Substitutions in a nanobody against a YolD-like family protein

The target is a YolD-like family protein from Bacillaceae.

Target sequence: MAKKEIASKKKEPKHPSRDEFELEELAATLTEAMEEEVYKTFSVYKHDEPLSGMVIKMDANTKLIHIKDKFMNVHKIHFLDILNVSLVEG

Starting nanobody, numbered sequentially along its chain: QVQLVESGGGMVQPGGSLRLSCAASGFPVRDRILSWVRRAPGKGPEWVSTITPRNGRKNYADSVKGRFTISRDNAKNTLYLQMNSLKPEDTALYYCAAFDTETDEDHWGQGTQVTVSS

The predicted pose of the binder on its target:
Amino acid sequence: MAKKEIASKKKEPKHPSRDEFELEELAATLTEAMEEEVYKTFSVYKHDEPLSGMVIKMDANTKLIHIKDKFMNVHKIHFLDILNVSLVEG
Amino acid sequence: QVQLVESGGGMVQPGGSLRLSCAASGFPVRDRILSWVRRAPGKGPEWVSTITPRNGRKNYADSVKGRFTISRDNAKNTLYLQMNSLKPEDTALYYCAAFDTETDEDHWGQGTQVTVSS
Repeated sequence: MAKKEIASKKKEPKHPSRDEFELEELAATLTEAMEEEVYKTFSVYKHDEPLSGMVIKMDANTKLIHIKDKFMNVHKIHFLDILNVSLVEG
Repeated sequence: QVQLVESGGGMVQPGGSLRLSCAASGFPVRDRILSWVRRAPGKGPEWVSTITPRNGRKNYADSVKGRFTISRDNAKNTLYLQMNSLKPEDTALYYCAAFDTETDEDHWGQGTQVTVSS
């Protein structure tokens, strides 16, 4: 099988690879979290620490998910970089 | 034009109560994420509580949980913080903030001082 990792000079993929079903499940999970206005823990590609916050906007034009944390910061995370969404610890 | 004005601060003995108000103008409070944030002398800002626009979910910092209650009155366009069982460590300048999810901007009031001492 031909390797898809035609590594351009970017030593790493821009976003992790996932199939359409996984991405549809992710979108549904994010939409539900936004509608319920609940805090979630997000694992983010190339981030050392998980992000805890509330989904406040899903911007279809930029593909950015806006996540507001409890320290009053807004994080704009590309949809494709959100690896996992779980309950807030504790 | 957006404006937030806090009131209700003052001096109180430990164990006492105060109710802070935050009167909003220029936007409906029901449409914003509303928060209380406090700043003690010599400290950075500390988040206290948030109420969400659609479902009215209330969240509290562990340090105030069970003693403070956030609420809003959409008809009066006002956010409240009921503070009970006050402790000296609650002494701070209390700010209300409104976050606009469409612009990703916070708007802040000027703060109201709460002083808890015997």

Every structure and binding outcome described here is computed rather than measured.

1. The variant with p.Ser35Gly in CDR1 and p.Phe99Leu in CDR3 is compared with the starting design, and its predicted binding is far worse. Gly35 loses the serine's contact with target Met72. Phe99 lies against target Ile56, Lys68 and Val74, whereas Leu99 reaches only Lys68. New contacts form elsewhere, but binder Trp47 and Asn59 lose theirs, which suggests a wider shift. This step cannot separate the two substitutions, and neither is kept.

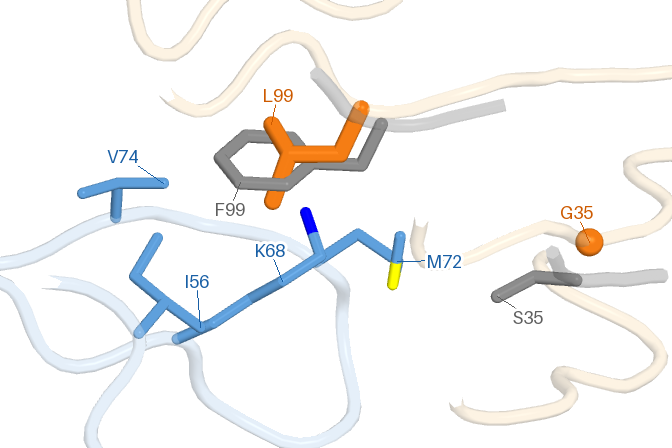
The substitutions p.Phe99Leu and p.Ser35Gly, with old side chains in gray, new ones in orange, and target Ile56, Lys68, Met72 and Val74 in blue. Dashes in these pictures mark polar contacts in a single prediction; the description keeps to bonds found in a majority of the models.

2. With p.Arg57Tyr in CDR2, binding would probably be compromised. Arg57 lies along target Glu36, Glu37 and Val38, holding Glu36 through a salt bridge and a hydrogen bond to its backbone. Tyrosine retains only the Val38 contact. The likely cost is the loss of polar bonding to this acidic stretch. Arg57 stays.

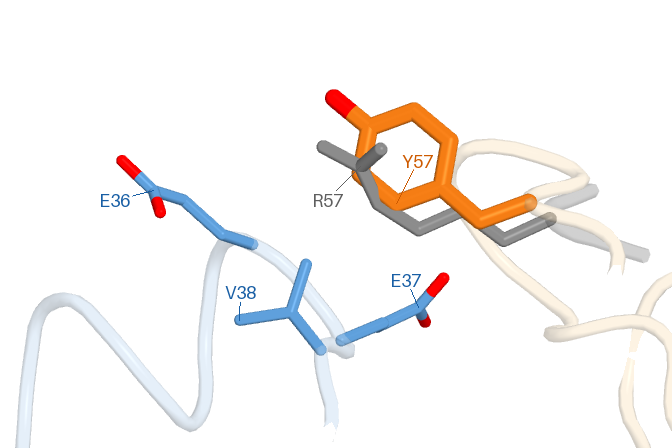
The p.Arg57Tyr substitution beside target Glu36, Glu37 and Val38.

3. Together, p.Pro53Arg and p.Gly56Arg in CDR2 make for a binder predicted to be about the same. Pro53 rests on target Glu37, which Arg53 only grazes. Gly56 brushes the same glutamate, and Arg56 finds no lasting partner. Neither arginine forms a salt bridge, so positive charge merely placed nearby seems to add little. The starting design stands.

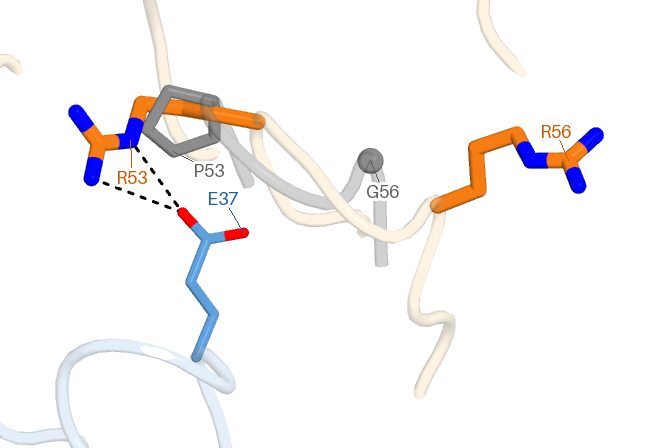
The p.Pro53Arg and p.Gly56Arg substitutions with target Glu37.

4. Modelled binding by the variant with p.Arg54Lys in CDR2 and p.Asp106Glu in CDR3 resembles that of the starting design. Lys54 preserves the arginine's contact with target Glu37, including a hydrogen bond from the binder backbone, which needs no particular side chain. Glu106 gives up the aspartate's salt bridge to target Lys68 and only skims target Met72, hinting that this bridge is dispensable. Neither substitution is carried forward.

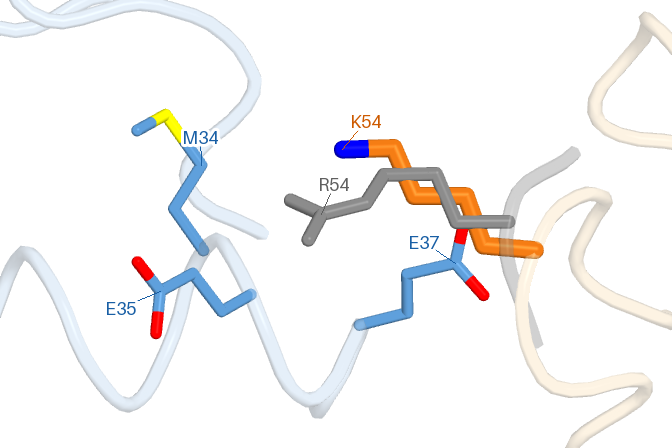
The p.Arg54Lys substitution near target Met34, Glu35 and Glu37.

5. For the p.Phe99Gln variant, the interface is predicted to bind worse. Glutamine still meets target Lys68 and adds Met72, but loses the ring's contacts with Ile56 and Val74. Binder Trp108 also comes away from Met72. A polar amide is probably a poor replacement for a nonpolar ring beside these aliphatic target residues. Phe99 stays.

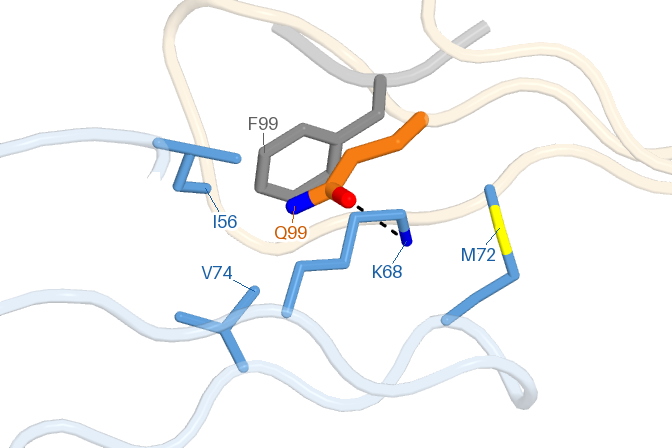
The p.Phe99Gln substitution among target Ile56, Lys68, Met72 and Val74.

6. The variant with p.Ile33Thr in CDR1 and p.Asp106Met is compared with the starting design, and its computed binding is far worse. Beforehand, Ile33 lightly touches target Met54, Ile56 and Lys68, while Asp106 forms its salt bridge with Lys68. The variant cannot be placed reliably on the target, so contacts do not explain the drop or show which substitution causes it. Both are discarded.

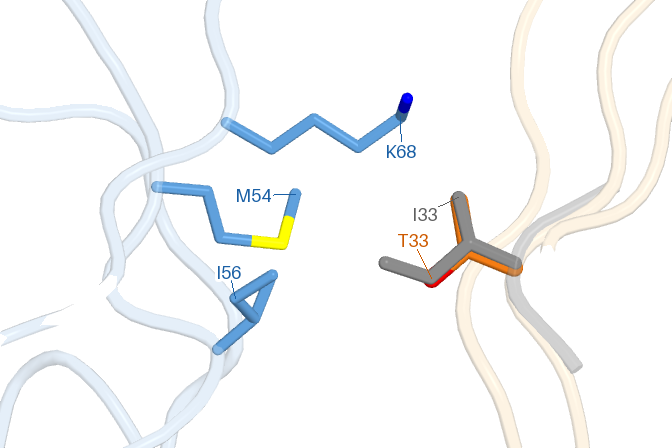
The p.Ile33Thr substitution, laid onto the earlier design's pose, with target Met54, Ile56 and Lys68.

7. With p.Asn55Arg in CDR2 and p.Asp104Val in CDR3, binding would probably be improved. Arg55 keeps the asparagine's hydrogen bonds to the target's Glu35 backbone and to Glu37. It exchanges a bond to the Glu36 backbone for a salt bridge with that residue, and lies against both Glu36 and Glu37. Val104 trades a hydrogen bond to target His66 and a salt bridge with target Lys76 for nonpolar contact with target Val74. Either the new charge pair or the added packing could account for the gain. This variant becomes the best design so far.

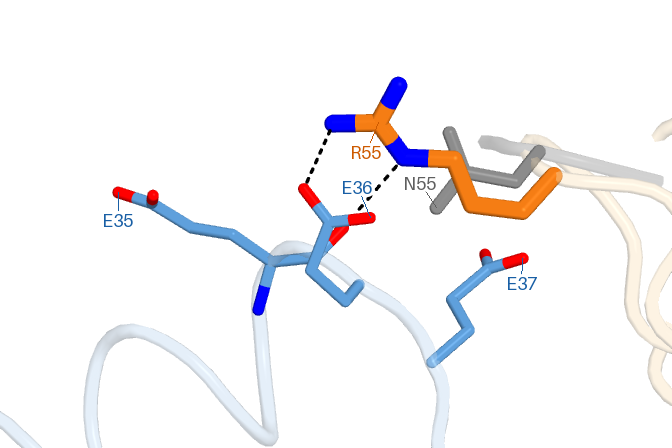
The p.Asn55Arg substitution alongside target Glu35, Glu36 and Glu37.

8. Against the target, p.Asp106Ala makes for a better predicted binder. In the design from step 7, Asp106 sits against target Met72 and has no salt bridge. Alanine keeps that contact, while binder Ala97 also reaches Met72 and binder Thr50 gains a hydrogen bond to target Tyr39. A methyl group plausibly suits the methionine better than an unpaired carboxylate, which is costly to shield from water. Ala106 is carried forward.

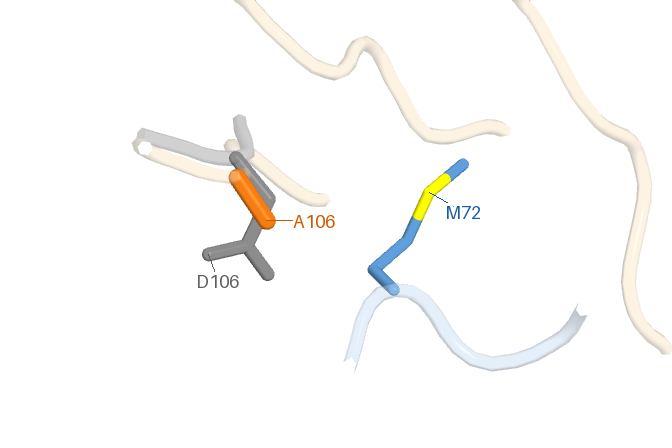
The p.Asp106Ala substitution next to target Met72.

9. Predicted binding by the p.Arg57Asn variant resembles that of the best design so far. Asparagine loses the salt bridge with target Glu36 and the packing against Glu36 and Val38, but hydrogen-bonds to the target backbone at Glu36 and Glu37. Since tyrosine made no such bond and fared worse, reaching the backbone may matter more here than charge. Arg57 is retained.

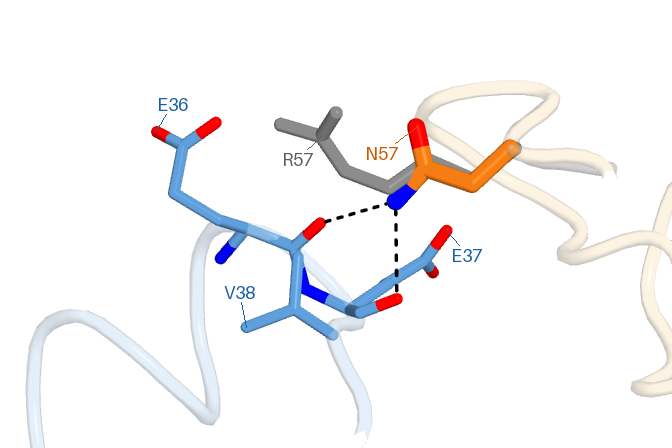
The p.Arg57Asn substitution with target Glu36, Glu37 and Val38.

10. For the variant with p.Arg30Glu in CDR1 and p.Val104Glu, the interface is computed to bind better. Position 30 has no persistent target contact before or after. Val104 touches only target Val74, whereas Glu104 spans Ile56, His66 and Val74 and hydrogen-bonds to His66. Glutamate's length appears to allow both packing and polar bonding, although an indirect contribution from Glu30 cannot be excluded. Both substitutions join the best design so far.

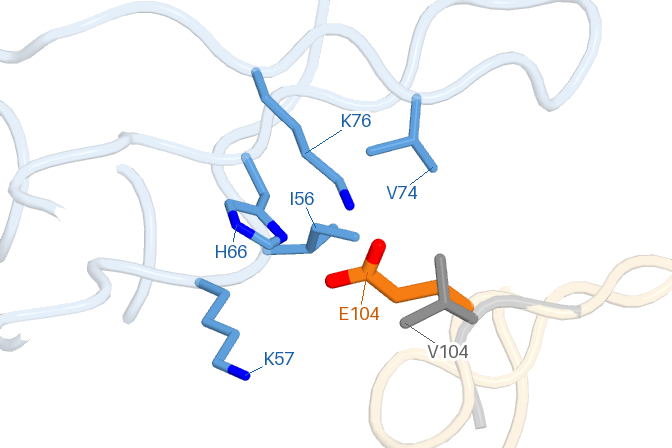
The p.Val104Glu substitution with target Ile56, Lys57, His66, Val74 and Lys76.

11. With p.Thr52Ile and p.Arg55Tyr, both in CDR2, binding is expected to be compromised. Ile52 still rests on target Glu37 and Met54 but lacks the hydroxyl that bonds to Glu37. Tyr55 maintains none of the arginine's contacts with target Glu35, Glu36 and Glu37. Binder Thr50 and Pro53 also lose their partners. Both substitutions remove polar bonds, so either could be responsible, and neither is kept.

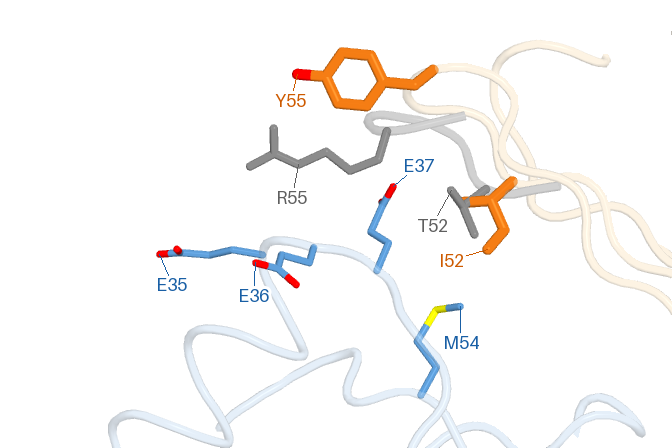
The p.Arg55Tyr and p.Thr52Ile substitutions near target Glu35, Glu36, Glu37 and Met54.

12. Together, p.Thr52Leu and p.Glu104Arg make for a far worse predicted binder. No dependable arrangement of the complex emerges, so any explanation rests on the earlier contacts. Leucine cannot reproduce the threonine's hydrogen bond to target Glu37, and arginine reverses the charge at a position that meets target His66, near Lys76. Either might disrupt the interface. Both are dropped.

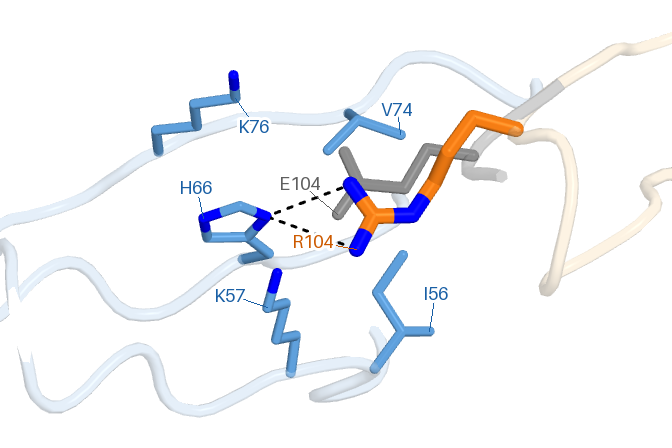
The p.Glu104Arg substitution with target Ile56, Lys57, His66, Val74 and Lys76.

13. Computed binding by the variant with p.Asn59Phe in CDR2 is about level with that of the best design so far. Asn59 touches target Tyr39 alone, and the larger ring extends to Val38 and Met54 as well. Meanwhile, binder Arg54 stops packing against target Glu37. The gain and loss may offset each other. Asn59 stays.

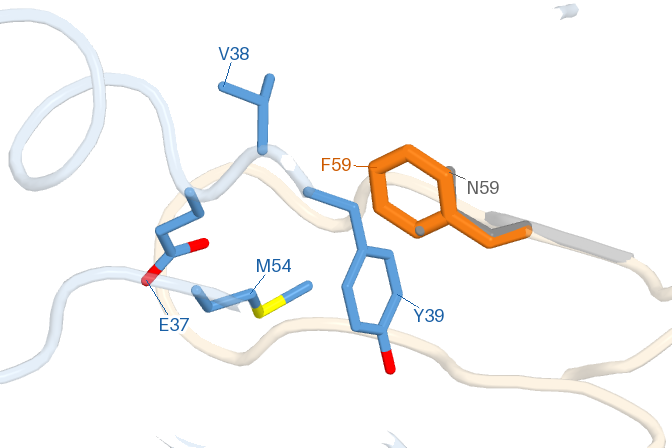
The p.Asn59Phe substitution beside target Glu37, Val38, Tyr39 and Met54.

14. For the variant with p.Thr52Ile and p.Arg57Lys, the modelled interface binds worse. Ile52 still touches target Glu37 but loses the hydrogen bond to it and the contact with target Met54. Lys57 touches only target Val38, making neither of the arginine's bonds to Glu36 despite having the same charge. Binder Arg55 gains a salt bridge to Glu37, but binder Arg54 loses its hydrogen bonds. All the variants that replace Thr52 fare poorly, which suggests its hydroxyl matters, though none changes it alone. The pair is discarded.

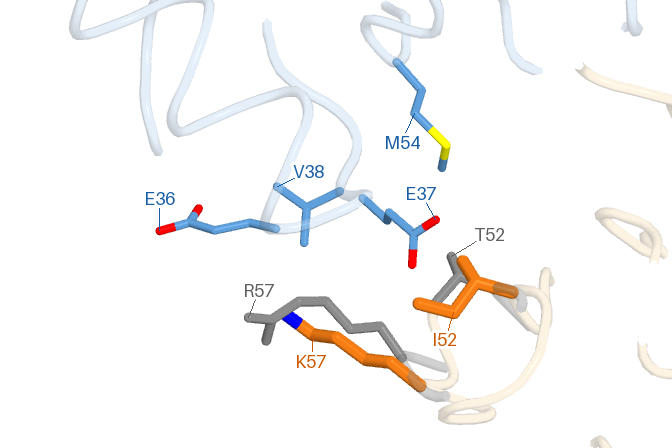
The p.Arg57Lys and p.Thr52Ile substitutions with target Glu36, Glu37, Val38 and Met54.

15. For the p.Phe99Glu variant, the interface is expected to bind worse. Phe99 now covers target Ile56, Lys68, Met72 and Val74. Glutamate forms a salt bridge with Lys68 but leaves the other three, and binder Thr101 also loses Ile56. Even with another salt bridge, between binder Glu104 and target Lys76, charge pairing apparently cannot replace the nonpolar packing. Phe99 is retained.

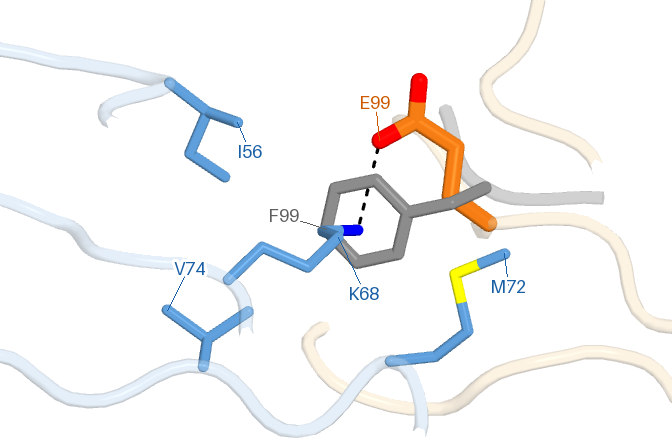
The p.Phe99Glu substitution among target Ile56, Lys68, Met72 and Val74.

16. The variant with p.Arg54Lys and p.Phe99Leu is compared with the best design so far, and its predicted binding is about equivalent. Lys54 still lies against target Glu37 and bonds to it through the binder backbone, but loses the salt bridge and a hydrogen bond to target Glu35. Leu99 loses target Ile56 yet holds Lys68, Met72 and Val74, so a sizeable nonpolar side chain seems sufficient here. This casts suspicion on p.Ser35Gly in step 1, although the surrounding sequence differs. Neither substitution is adopted.

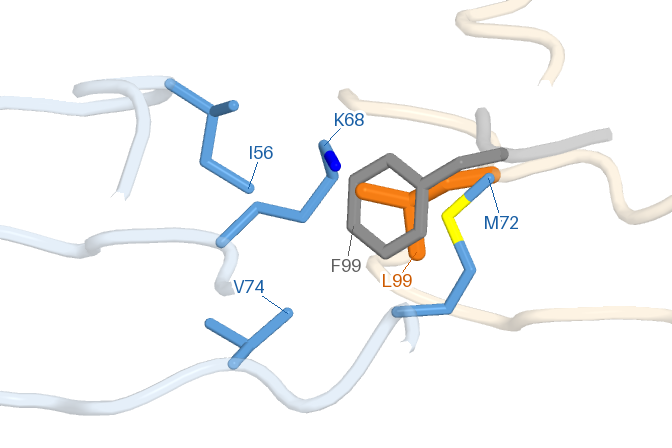
The p.Phe99Leu substitution with target Ile56, Lys68, Met72 and Val74.

The best design overall comes from step 10 and differs from the start by p.Arg30Glu, p.Asn55Arg, p.Asp104Glu and p.Asp106Ala. Its predicted binding is far better than that of the start, and its interface is modelled with confidence.

Final sequence: QVQLVESGGGMVQPGGSLRLSCAASGFPVEDRILSWVRRAPGKGPEWVSTITPRRGRKNYADSVKGRFTISRDNAKNTLYLQMNSLKPEDTALYYCAAFDTETEEAHWGQGTQVTVSS

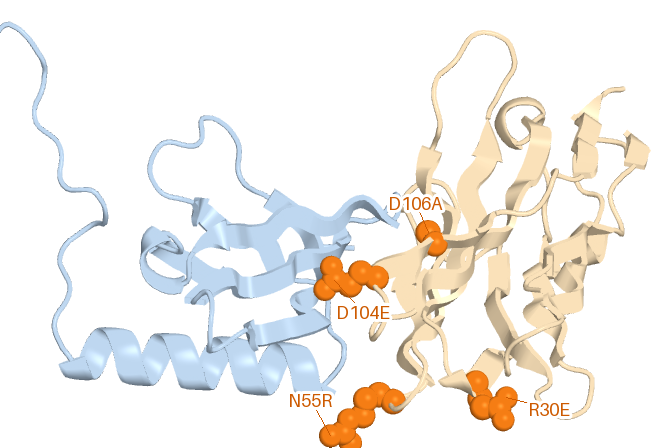
The whole final complex, with the target in pale blue, the binder in pale orange and the side chains that differ from the start as orange spheres.

At the target's acidic stretch from Glu35 to Glu37, the predictions favor well-placed hydrogen-bond donors in CDR2. These are threonine at binder position 52 and arginine at 55, both inferred from paired substitutions, and a side chain at 57 that reaches the target backbone, as arginine and asparagine do. Position 54 accepts arginine or lysine. Extra arginines at 53 and 56, or a ring at 59, bring no predicted benefit.

At the target surface formed by Ile56, His66, Lys68, Met72 and Val74, the predictions favor close packing from CDR3. That means phenylalanine at binder position 99, with leucine tolerated in the final design, and a small nonpolar alanine at 106. Glutamate appears to suit 104, where it both packs and bonds to target His66. In the final model, binder framework residues Val37, Pro45, Trp47 and Trp108 add contacts along target Lys70 to Met72.

The predictions argue against polar or acidic side chains at binder position 99, even when a salt bridge results, and against tyrosine at 57. With less certainty, because each comes paired with another substitution, they also disfavor isoleucine or leucine at 52, tyrosine at 55, lysine at 57, arginine at 104, methionine at 106, threonine at 33 and glycine at 35.